The target is a MaoC-like domain-containing protein from Hyphomicrobiales.

Target sequence: MSGEIKIGDKLPETVIGPFDAEALARYAEVSGDDNPLHLDDALAARIGLAAPPVHGMKLLAAFEPMLKGWRKDLRLVGLSAKFIQPILRGETVTLSGRVLRASDDEVFVRLFAHGAARTPGVIGEATLRRGTRS

Starting nanobody, numbered sequentially along the chain: QVQLQESGGGLVQAGGSLRLSCAASGITSSNNVMAWYRQTPGKQRERIAIIFPEGYSTYVDSVKGRFTISRDDAKNTMYLQMNSLIPEDTAVYYCNLIRVDKKGLDDFWGRGTQVTVSS

A model of the two together, with the target as the first chain:
């Protein structure tokens, strides 16, 4: 009875970060993405950014805990994103989403990550399925 | 050795479109930041668009909505689609690549391509 999901339903917003330099350095070590773009203030300044940008894949991965917190009865089976503009170290990140399609066994959602800018830095899509019954 | 070669410049009437290309050779990774700059006589080069390895892009206000930067890492080529051109867009356009590794930063520049927008 409870748990019906409808087209247009908004997912609860989740706030993450802000991320500091140590957080980005740890992500670089664990992920293997040690591109100095995310770590070097002088490089960021040289290319016109106020701070190094947060790794795009770190932001994409953050949608998974948000989705688990929304519906524990759904299993994430697909997750993709388009990276639009940088979200910078030190920015508070707001994750949000809405249901685009829902059927008996599948839910498709549109996801957003916003930093300080009005337009999203990341636009994502996720496909979820109800848990397997045994 | 990294080399950059621009193409696609030329003469175009106001309101028209051009697509610039920047082919990079000597590149072994896609972790580079690439940008388009332009320069009018007597002025410093102005960075107008940047594209990041992940696909993020940024633009100066004067070109937002009219220009689109893109990259094709399989071809090591960056593009600038320029629409709704105005005479103020007349400039030499330069391709820039910033290669970043643990040893430091290297800048690479193309020779430039002239864009002339007639009124």
């Amino acid at each position: 009875m409870s748990g019906e999901i409808k087209i247009g339903d908004k997912l609860p917003e989740t706030v993450i970060g802000p991320f500091d330099a140590e957080a980005l350095a740890r992500y670089a070590e664990v992920s293997g993405d040690d591109n100095p773009l995310h770590l070097d203030d002088a490089l960021a300044a040289r290319i016109g950014l106020a701070a190094p940008p947060v790794h795009g894949m770190k932001l994409l991965a953050a949608f998974e805990p948000m989705l688990k917190g929304w519906r524990k009865d759904l299993r994430l089976v697909g997750l993709s994103a388009k990276f639009i503009q940088p979200i910078l170290r030190g920015e508070t990140v707001t994750l949000s989403g809405r249901v685009l399609r829902a059927s008996d066994d599948e839910v498709f959602v549109r996801l957003f990550a916003h930093g300080a800018a009005r337009t999203p830095g990341v636009i994502g899509e996720a496909t979820l399925r109800r848990g397997t019954r045994s | 050795q990294v080399q950059l070669q621009e193409s696609g410049g030329g003469l175009v009437q106001a309101g028209g479109s051009l697509r610039l290309s920047c082919a990079a050779s000597g590149i072994t990774s896609s972790n580079n930041v690439m940008a388009w700059y332009r320069q009018t006589p007597g002025k410093q080069r102005e960075r107008i668009a940047i594209i990041f390895p992940e696909g993020y892009s940024t633009y100066v206000d004067s070109v937002k909505g009219r220009f689109t930067i893109s990259r094709d890492d399989a071809k090591n080529t960056m593009y600038l689609q320029m629409n709704s051109l105005i005479p103020e867009d007349t400039a030499v356009y330069y391709c820039n690549l910033i290669r970043v590794d643990k040893k430091g930063l290297d800048d690479f520049w193309g020779r430039g391509t002239q864009v002339t927008v007639s009124s």

All structures and binding effects described here come from prediction, not measurement.

The first mutant carries S57T, and its predicted affinity is essentially unaltered. The binder's S57, in CDR2, makes a backbone-to-backbone hydrogen bond with target I84. Threonine keeps that bond and adds another to the I84 backbone, but the salt bridge from binder K102 to target D34 disappears, perhaps offsetting the gain. The starting design remains the incumbent.

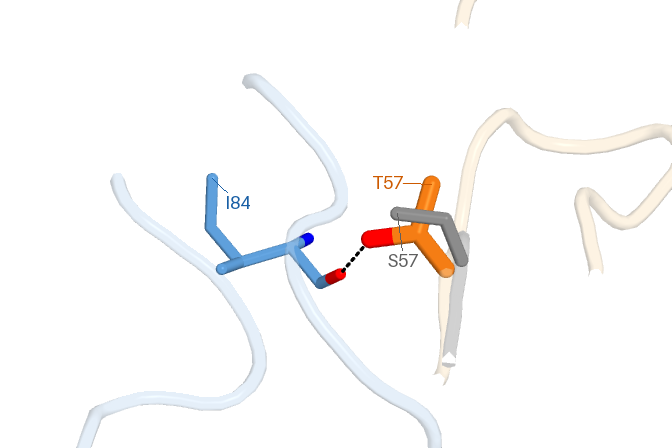
S57T beside target I84, with the old side chain in gray, the new one in orange and the target in blue. Here and below, any dashes link polar atoms that lie close in one sampled model; the discussion ignores those that don't recur across predictions.

Compared with the incumbent, the mutant carrying P53V and Y56I shows a large loss of predicted affinity. In CDR2, P53 rests against target L37, while Y56 covers target G56 and the stretch from F83 to P86. The mutant cannot be placed reliably on the target. Losing proline's rigidity or tyrosine's broad surface could be responsible.

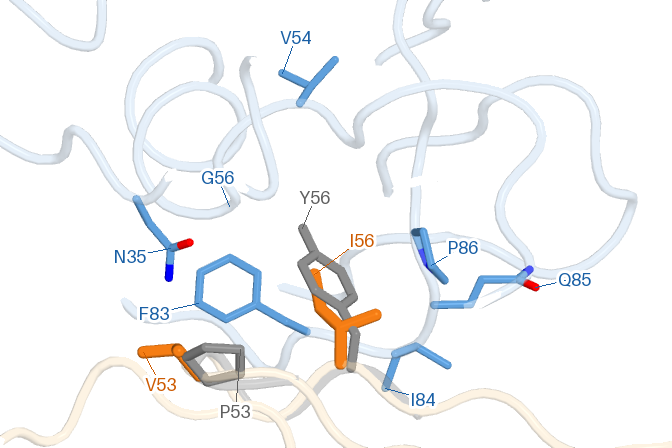
P53V and Y56I, with target N35, V54, G56 and F83 to P86.

If E54S goes into CDR2, the target is expected to find the binder a far looser partner. E54 sits near the like-charged target D33, so removing its charge looks attractive, but it also hydrogen-bonds to the backbone of target G56. Serine may be too short to reach, though there is no dependable pose to confirm this.

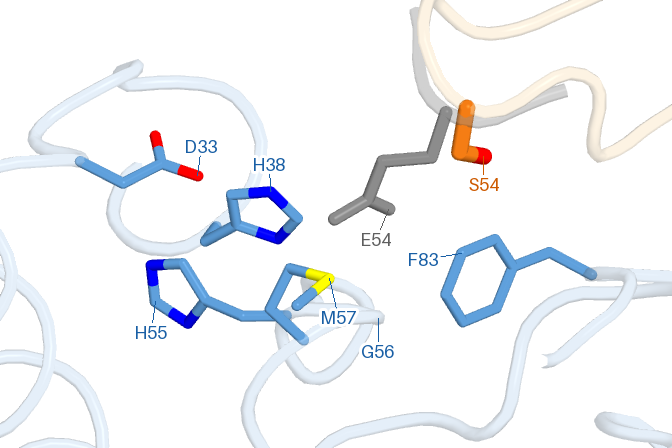
E54S laid onto the earlier design's pose, near target D33, G56 and F83.

Predicted affinity for F52V with T58E is severely compromised. The binder's F52 nestles among target L37, I47, L49 and P86, and T58 also leans on P86. The mutant's binding geometry is uncertain. Valine would probably underfill this hydrophobic patch and glutamate would bring a charge to its edge, so either could do the damage.

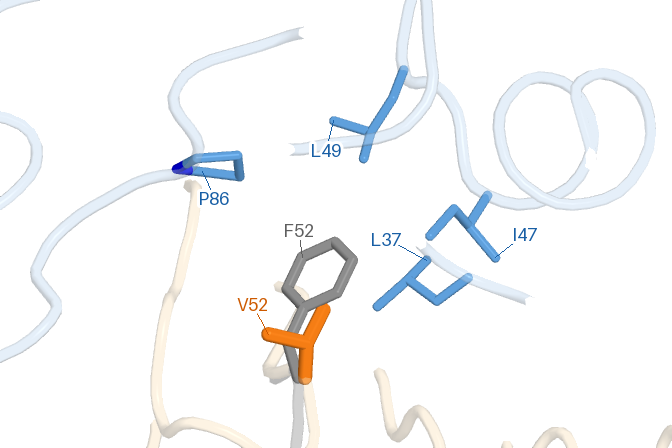
F52V among target L37, I47, L49 and P86.

Against the incumbent, G55W shows a loss of computed affinity. This CDR2 glycine only grazes target F83, and no convincing complex emerges with tryptophan. The loop may need glycine's flexibility or small size here.

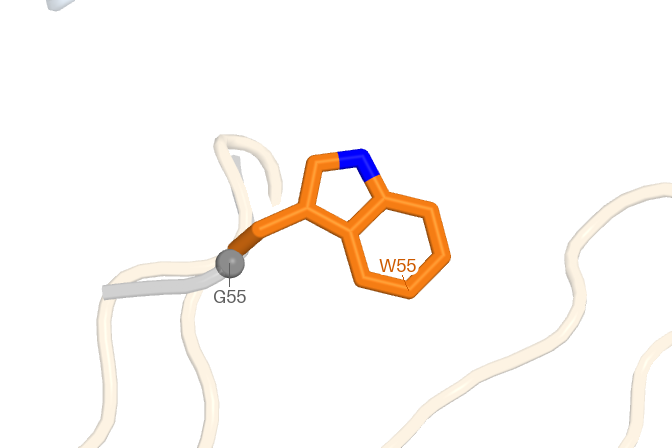
G55W, with no target residue close enough to be drawn.

With E54H and I98M, the binder is predicted to be a much looser partner. The substitutions remove the glutamate that bonds to target G56 and a CDR3 isoleucine that brushes target I47, and the mutant has no trustworthy pose. The earlier E54S result casts suspicion on position 54, although I98M may contribute.

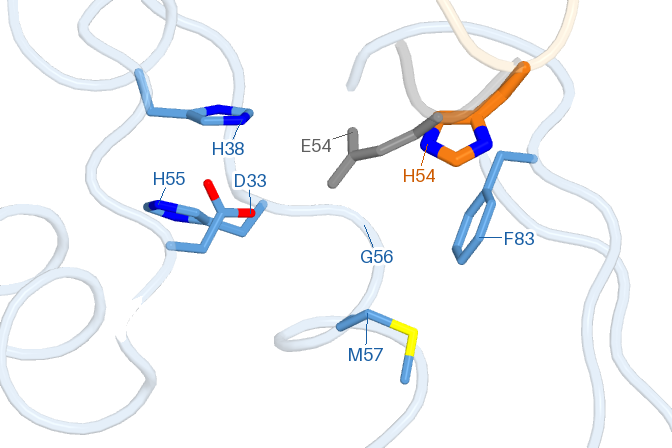
E54H near target D33, H55, G56 and F83.

Predicted affinity for L105Y is improved. Leucine and tyrosine at this CDR3 position both lie against target L43 and R46, but the surroundings shift. Binder Y37 gains a hydrogen bond to target R46, and binder I98 settles against the same arginine. That fuller engagement seems to outweigh a cost at binder R47, which now sits near the like charge of R46 and loses its bond to the target's I47 backbone. This mutant becomes the incumbent.

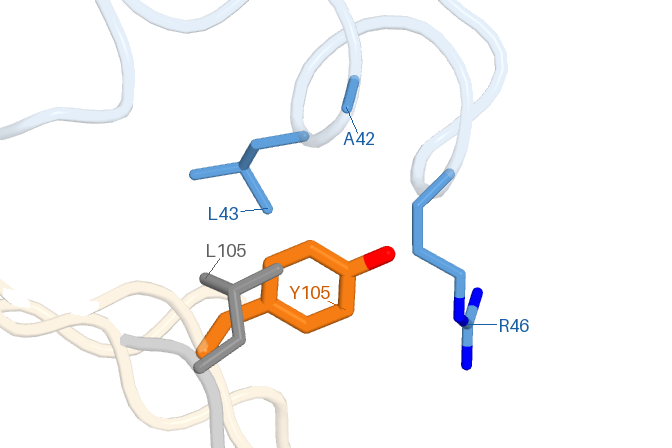
L105Y beside target A42, L43 and R46.

Relative to the new incumbent, the mutant carrying Y56A and S57T gains predicted affinity. Alanine gives up tyrosine's contacts with target G56, I84 and P86, keeps those with F83 and Q85, and forms a backbone-to-backbone hydrogen bond with F83. T57 again adds its bond to target I84, and binder R47 regains its hold on target I47.

A smaller residue may let CDR2 draw closer to the target's backbone. S57T alone made little difference earlier, which points to Y56A or the combination. Both are carried forward.

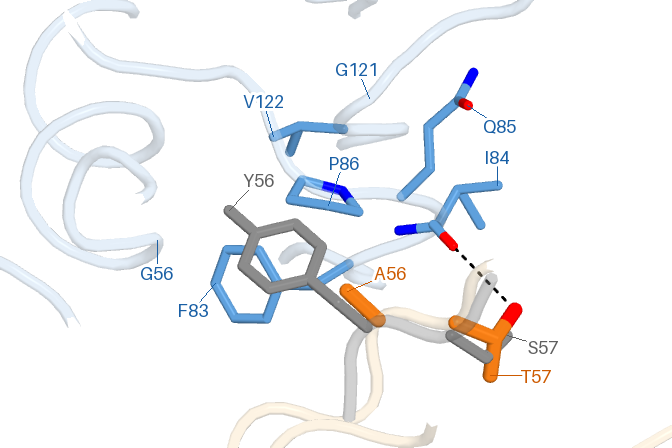
Y56A and S57T, with target G56 and F83 to P86.

Adding V100L and D101R to CDR3 is expected to make the binder a tighter partner. V100 sits against target P36 and L43, whereas leucine only skims N35, L37 and L43. Position 101 hardly reaches target P36 with either side chain, so local contacts do not explain the gain. Binder R47 no longer crowds target R46, and extra positive charge might suit the target's acidic D33 and D34. The pair joins the incumbent, with neither singled out for credit.

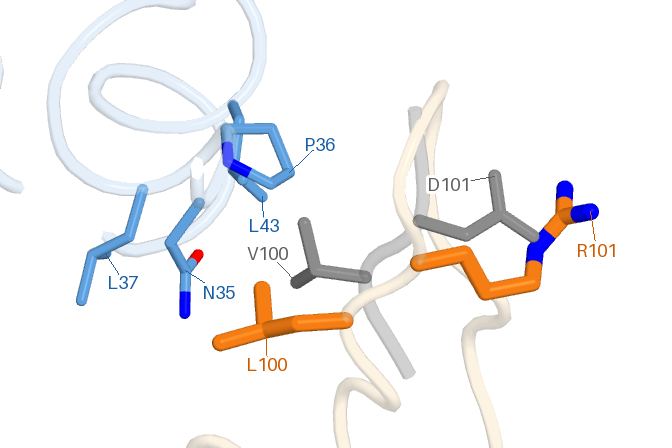
V100L and D101R near target N35, P36, L37 and L43.

Computed affinity for T58I is about the same. Isoleucine rests on target P86 just as threonine does, suggesting that the hydroxyl is dispensable. Binder I50 picks up contact with target I47 to no clear benefit, and the incumbent stays.

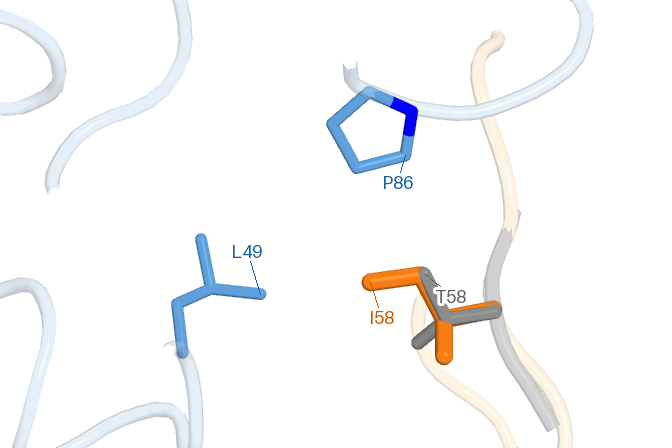
T58I beside target L49 and P86.

Next to the incumbent, the mutant with S30R and R99D loses predicted affinity. Neither position, in CDR1 and CDR3 respectively, keeps steady contact with the target before or after. Binder E54 comes close to target D33 again, so the harm may be indirect and electrostatic. The pair is dropped.

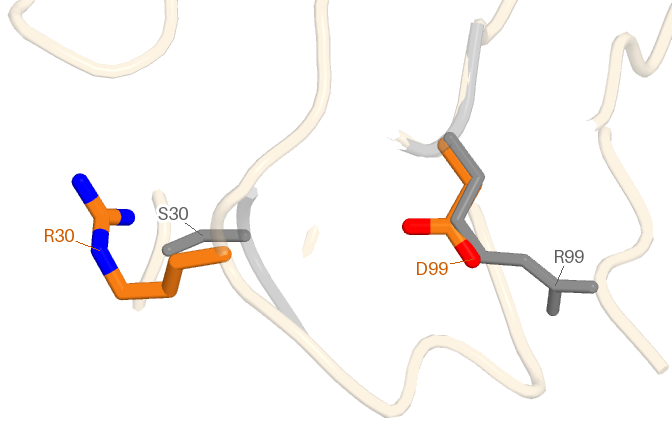
S30R and R99D, with no target residue near enough to be drawn.

If T28S and T58I are introduced together, the target is predicted to find the binder a largely unchanged partner. Position 28, in CDR1, has no lasting contact as either residue. I58 again meets target P86, and binder I50 again meets target I47. The incumbent holds.

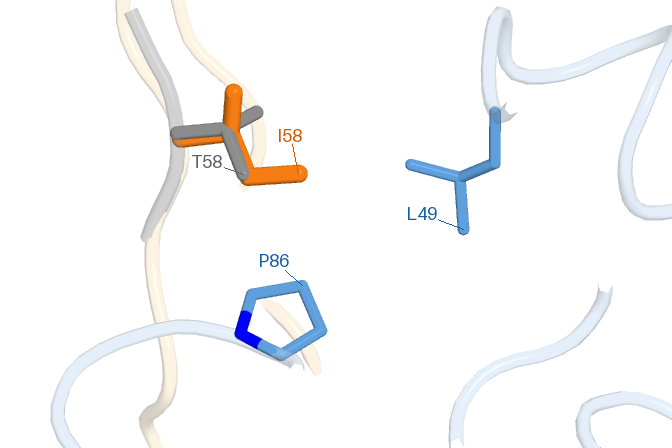
The T58I substitution of this pair, with target L49 and P86.

Predicted affinity for T58I with R99D is compromised. Position 58 keeps its contact with target P86, and because T58I alone is neutral, R99D is the likely cause despite having no steady contact of its own. Binder K102 loses its salt bridge to target D34, and binder E54 approaches target D33. Both R99D mutants fit the idea that extra negative charge suits this acidic stretch poorly, although a change in CDR3 shape is also possible.

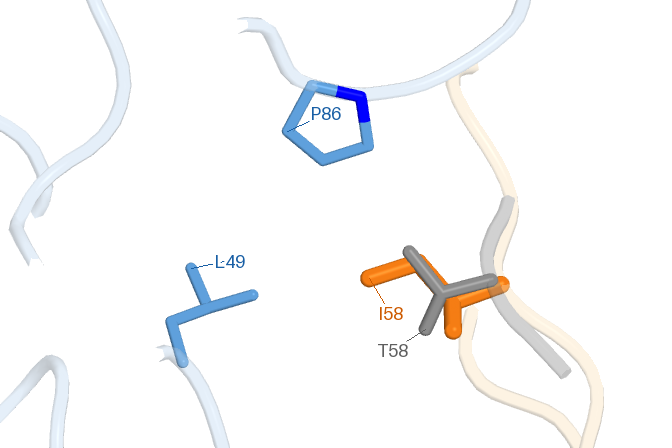
T58I from this mutant, shown with target L49 and P86.

Compared with the incumbent, Y105F shows no real change in modelled affinity. Phenylalanine lies against target L43 and R46 as tyrosine does, which suggests that the earlier gain over leucine comes from the aromatic ring and needs no hydroxyl. Y105 stays.

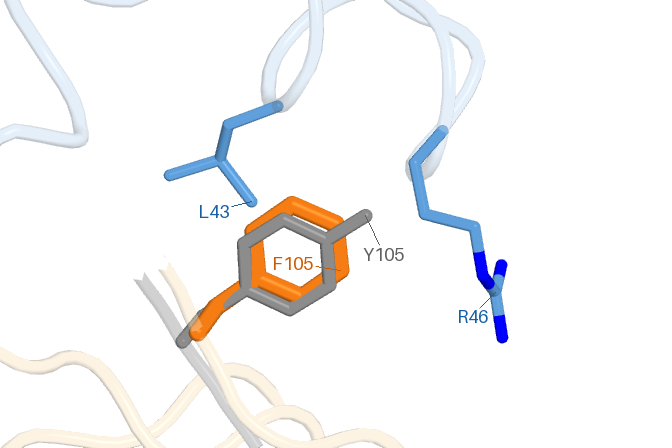
Y105F beside target L43 and R46.

With L100P, the binder is predicted to become a tighter partner. Proline replaces leucine's glancing contacts with proper packing against target P36 and L43. Binder N31 now bonds to target N35 through its backbone, and binder I50 meets target I47, although the K102 salt bridge goes and binder R47 nears target R46 again. Valine reached P36 and L43 too, so proline's advantage may include stiffening CDR3. This mutant becomes the incumbent.

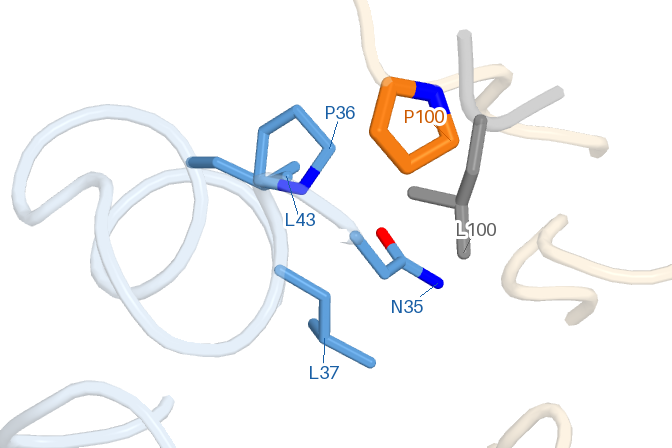
L100P among target N35, P36, L37 and L43.

Predicted affinity for N96F is practically unaltered. This CDR3 position trades a hydrogen bond to target R46 for packing against it. Binder I98 gains contact with target L43 and I47, and binder P100 with target N35, while binder R47 is relieved of the nearby R46 charge. However, binder Y37 loses its bond to R46, and binder V33 loses contact with target I47. The changes appear to cancel, and N96 stays.

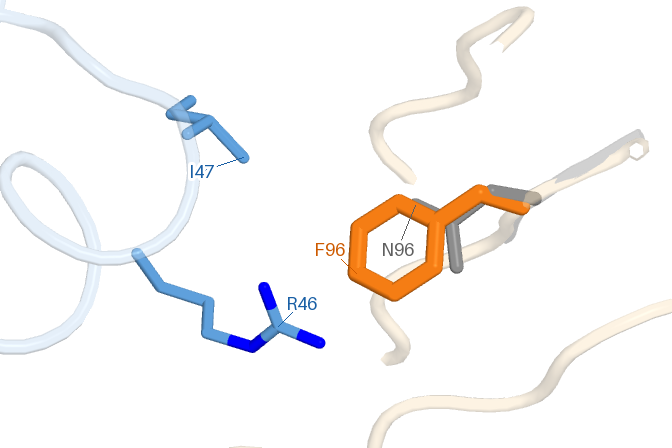
N96F beside target R46 and I47.

The best design overall carries Y56A, S57T, V100P, D101R and L105Y relative to the start. It is predicted to bind far better, with a confidently modelled interface.

Final sequence: QVQLQESGGGLVQAGGSLRLSCAASGITSSNNVMAWYRQTPGKQRERIAIIFPEGATTYVDSVKGRFTISRDDAKNTMYLQMNSLIPEDTAVYYCNLIRPRKKGYDDFWGRGTQVTVSS

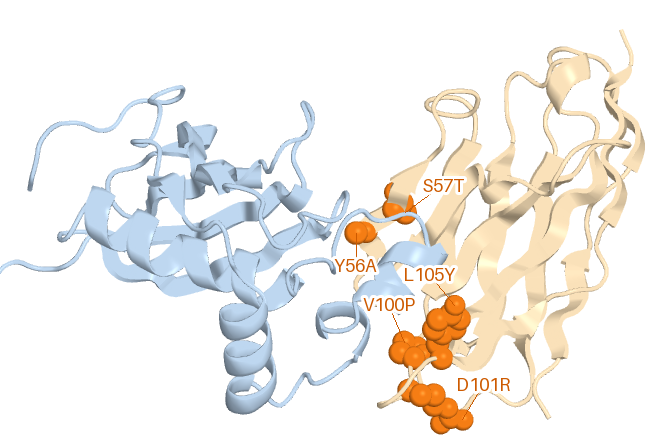
The final complex, with the target in pale blue, the binder in pale orange and side chains that differ from the start as orange spheres.

The predictions favor a binder that covers the target's hydrophobic L37, I47, L49 and P86, here with the large aromatic F52 supported by V33, I50 and P53. Nearby, they favor backbone pairing with target F83 and I84, achieved with a small residue at binder position 56 alongside threonine at 57. Glutamate at 54 and glycine at 55 are best kept, while 58 accepts threonine or isoleucine.

In CDR3, the predictions favor proline at 100 against target P36 and L43, and an aromatic ring at 105 against L43 and R46. That target arginine is also held by hydrogen bonds from binder Y37 and N96, packing from I98 and a salt bridge from D107. The changes to avoid are bulk at binder position 55, an acid at 99, and the paired substitutions that disturb F52 with T58 or P53 with Y56. Even an apparent charge clash, like that of binder E54 with target D33, can be worth tolerating when the same residue supplies a hydrogen bond.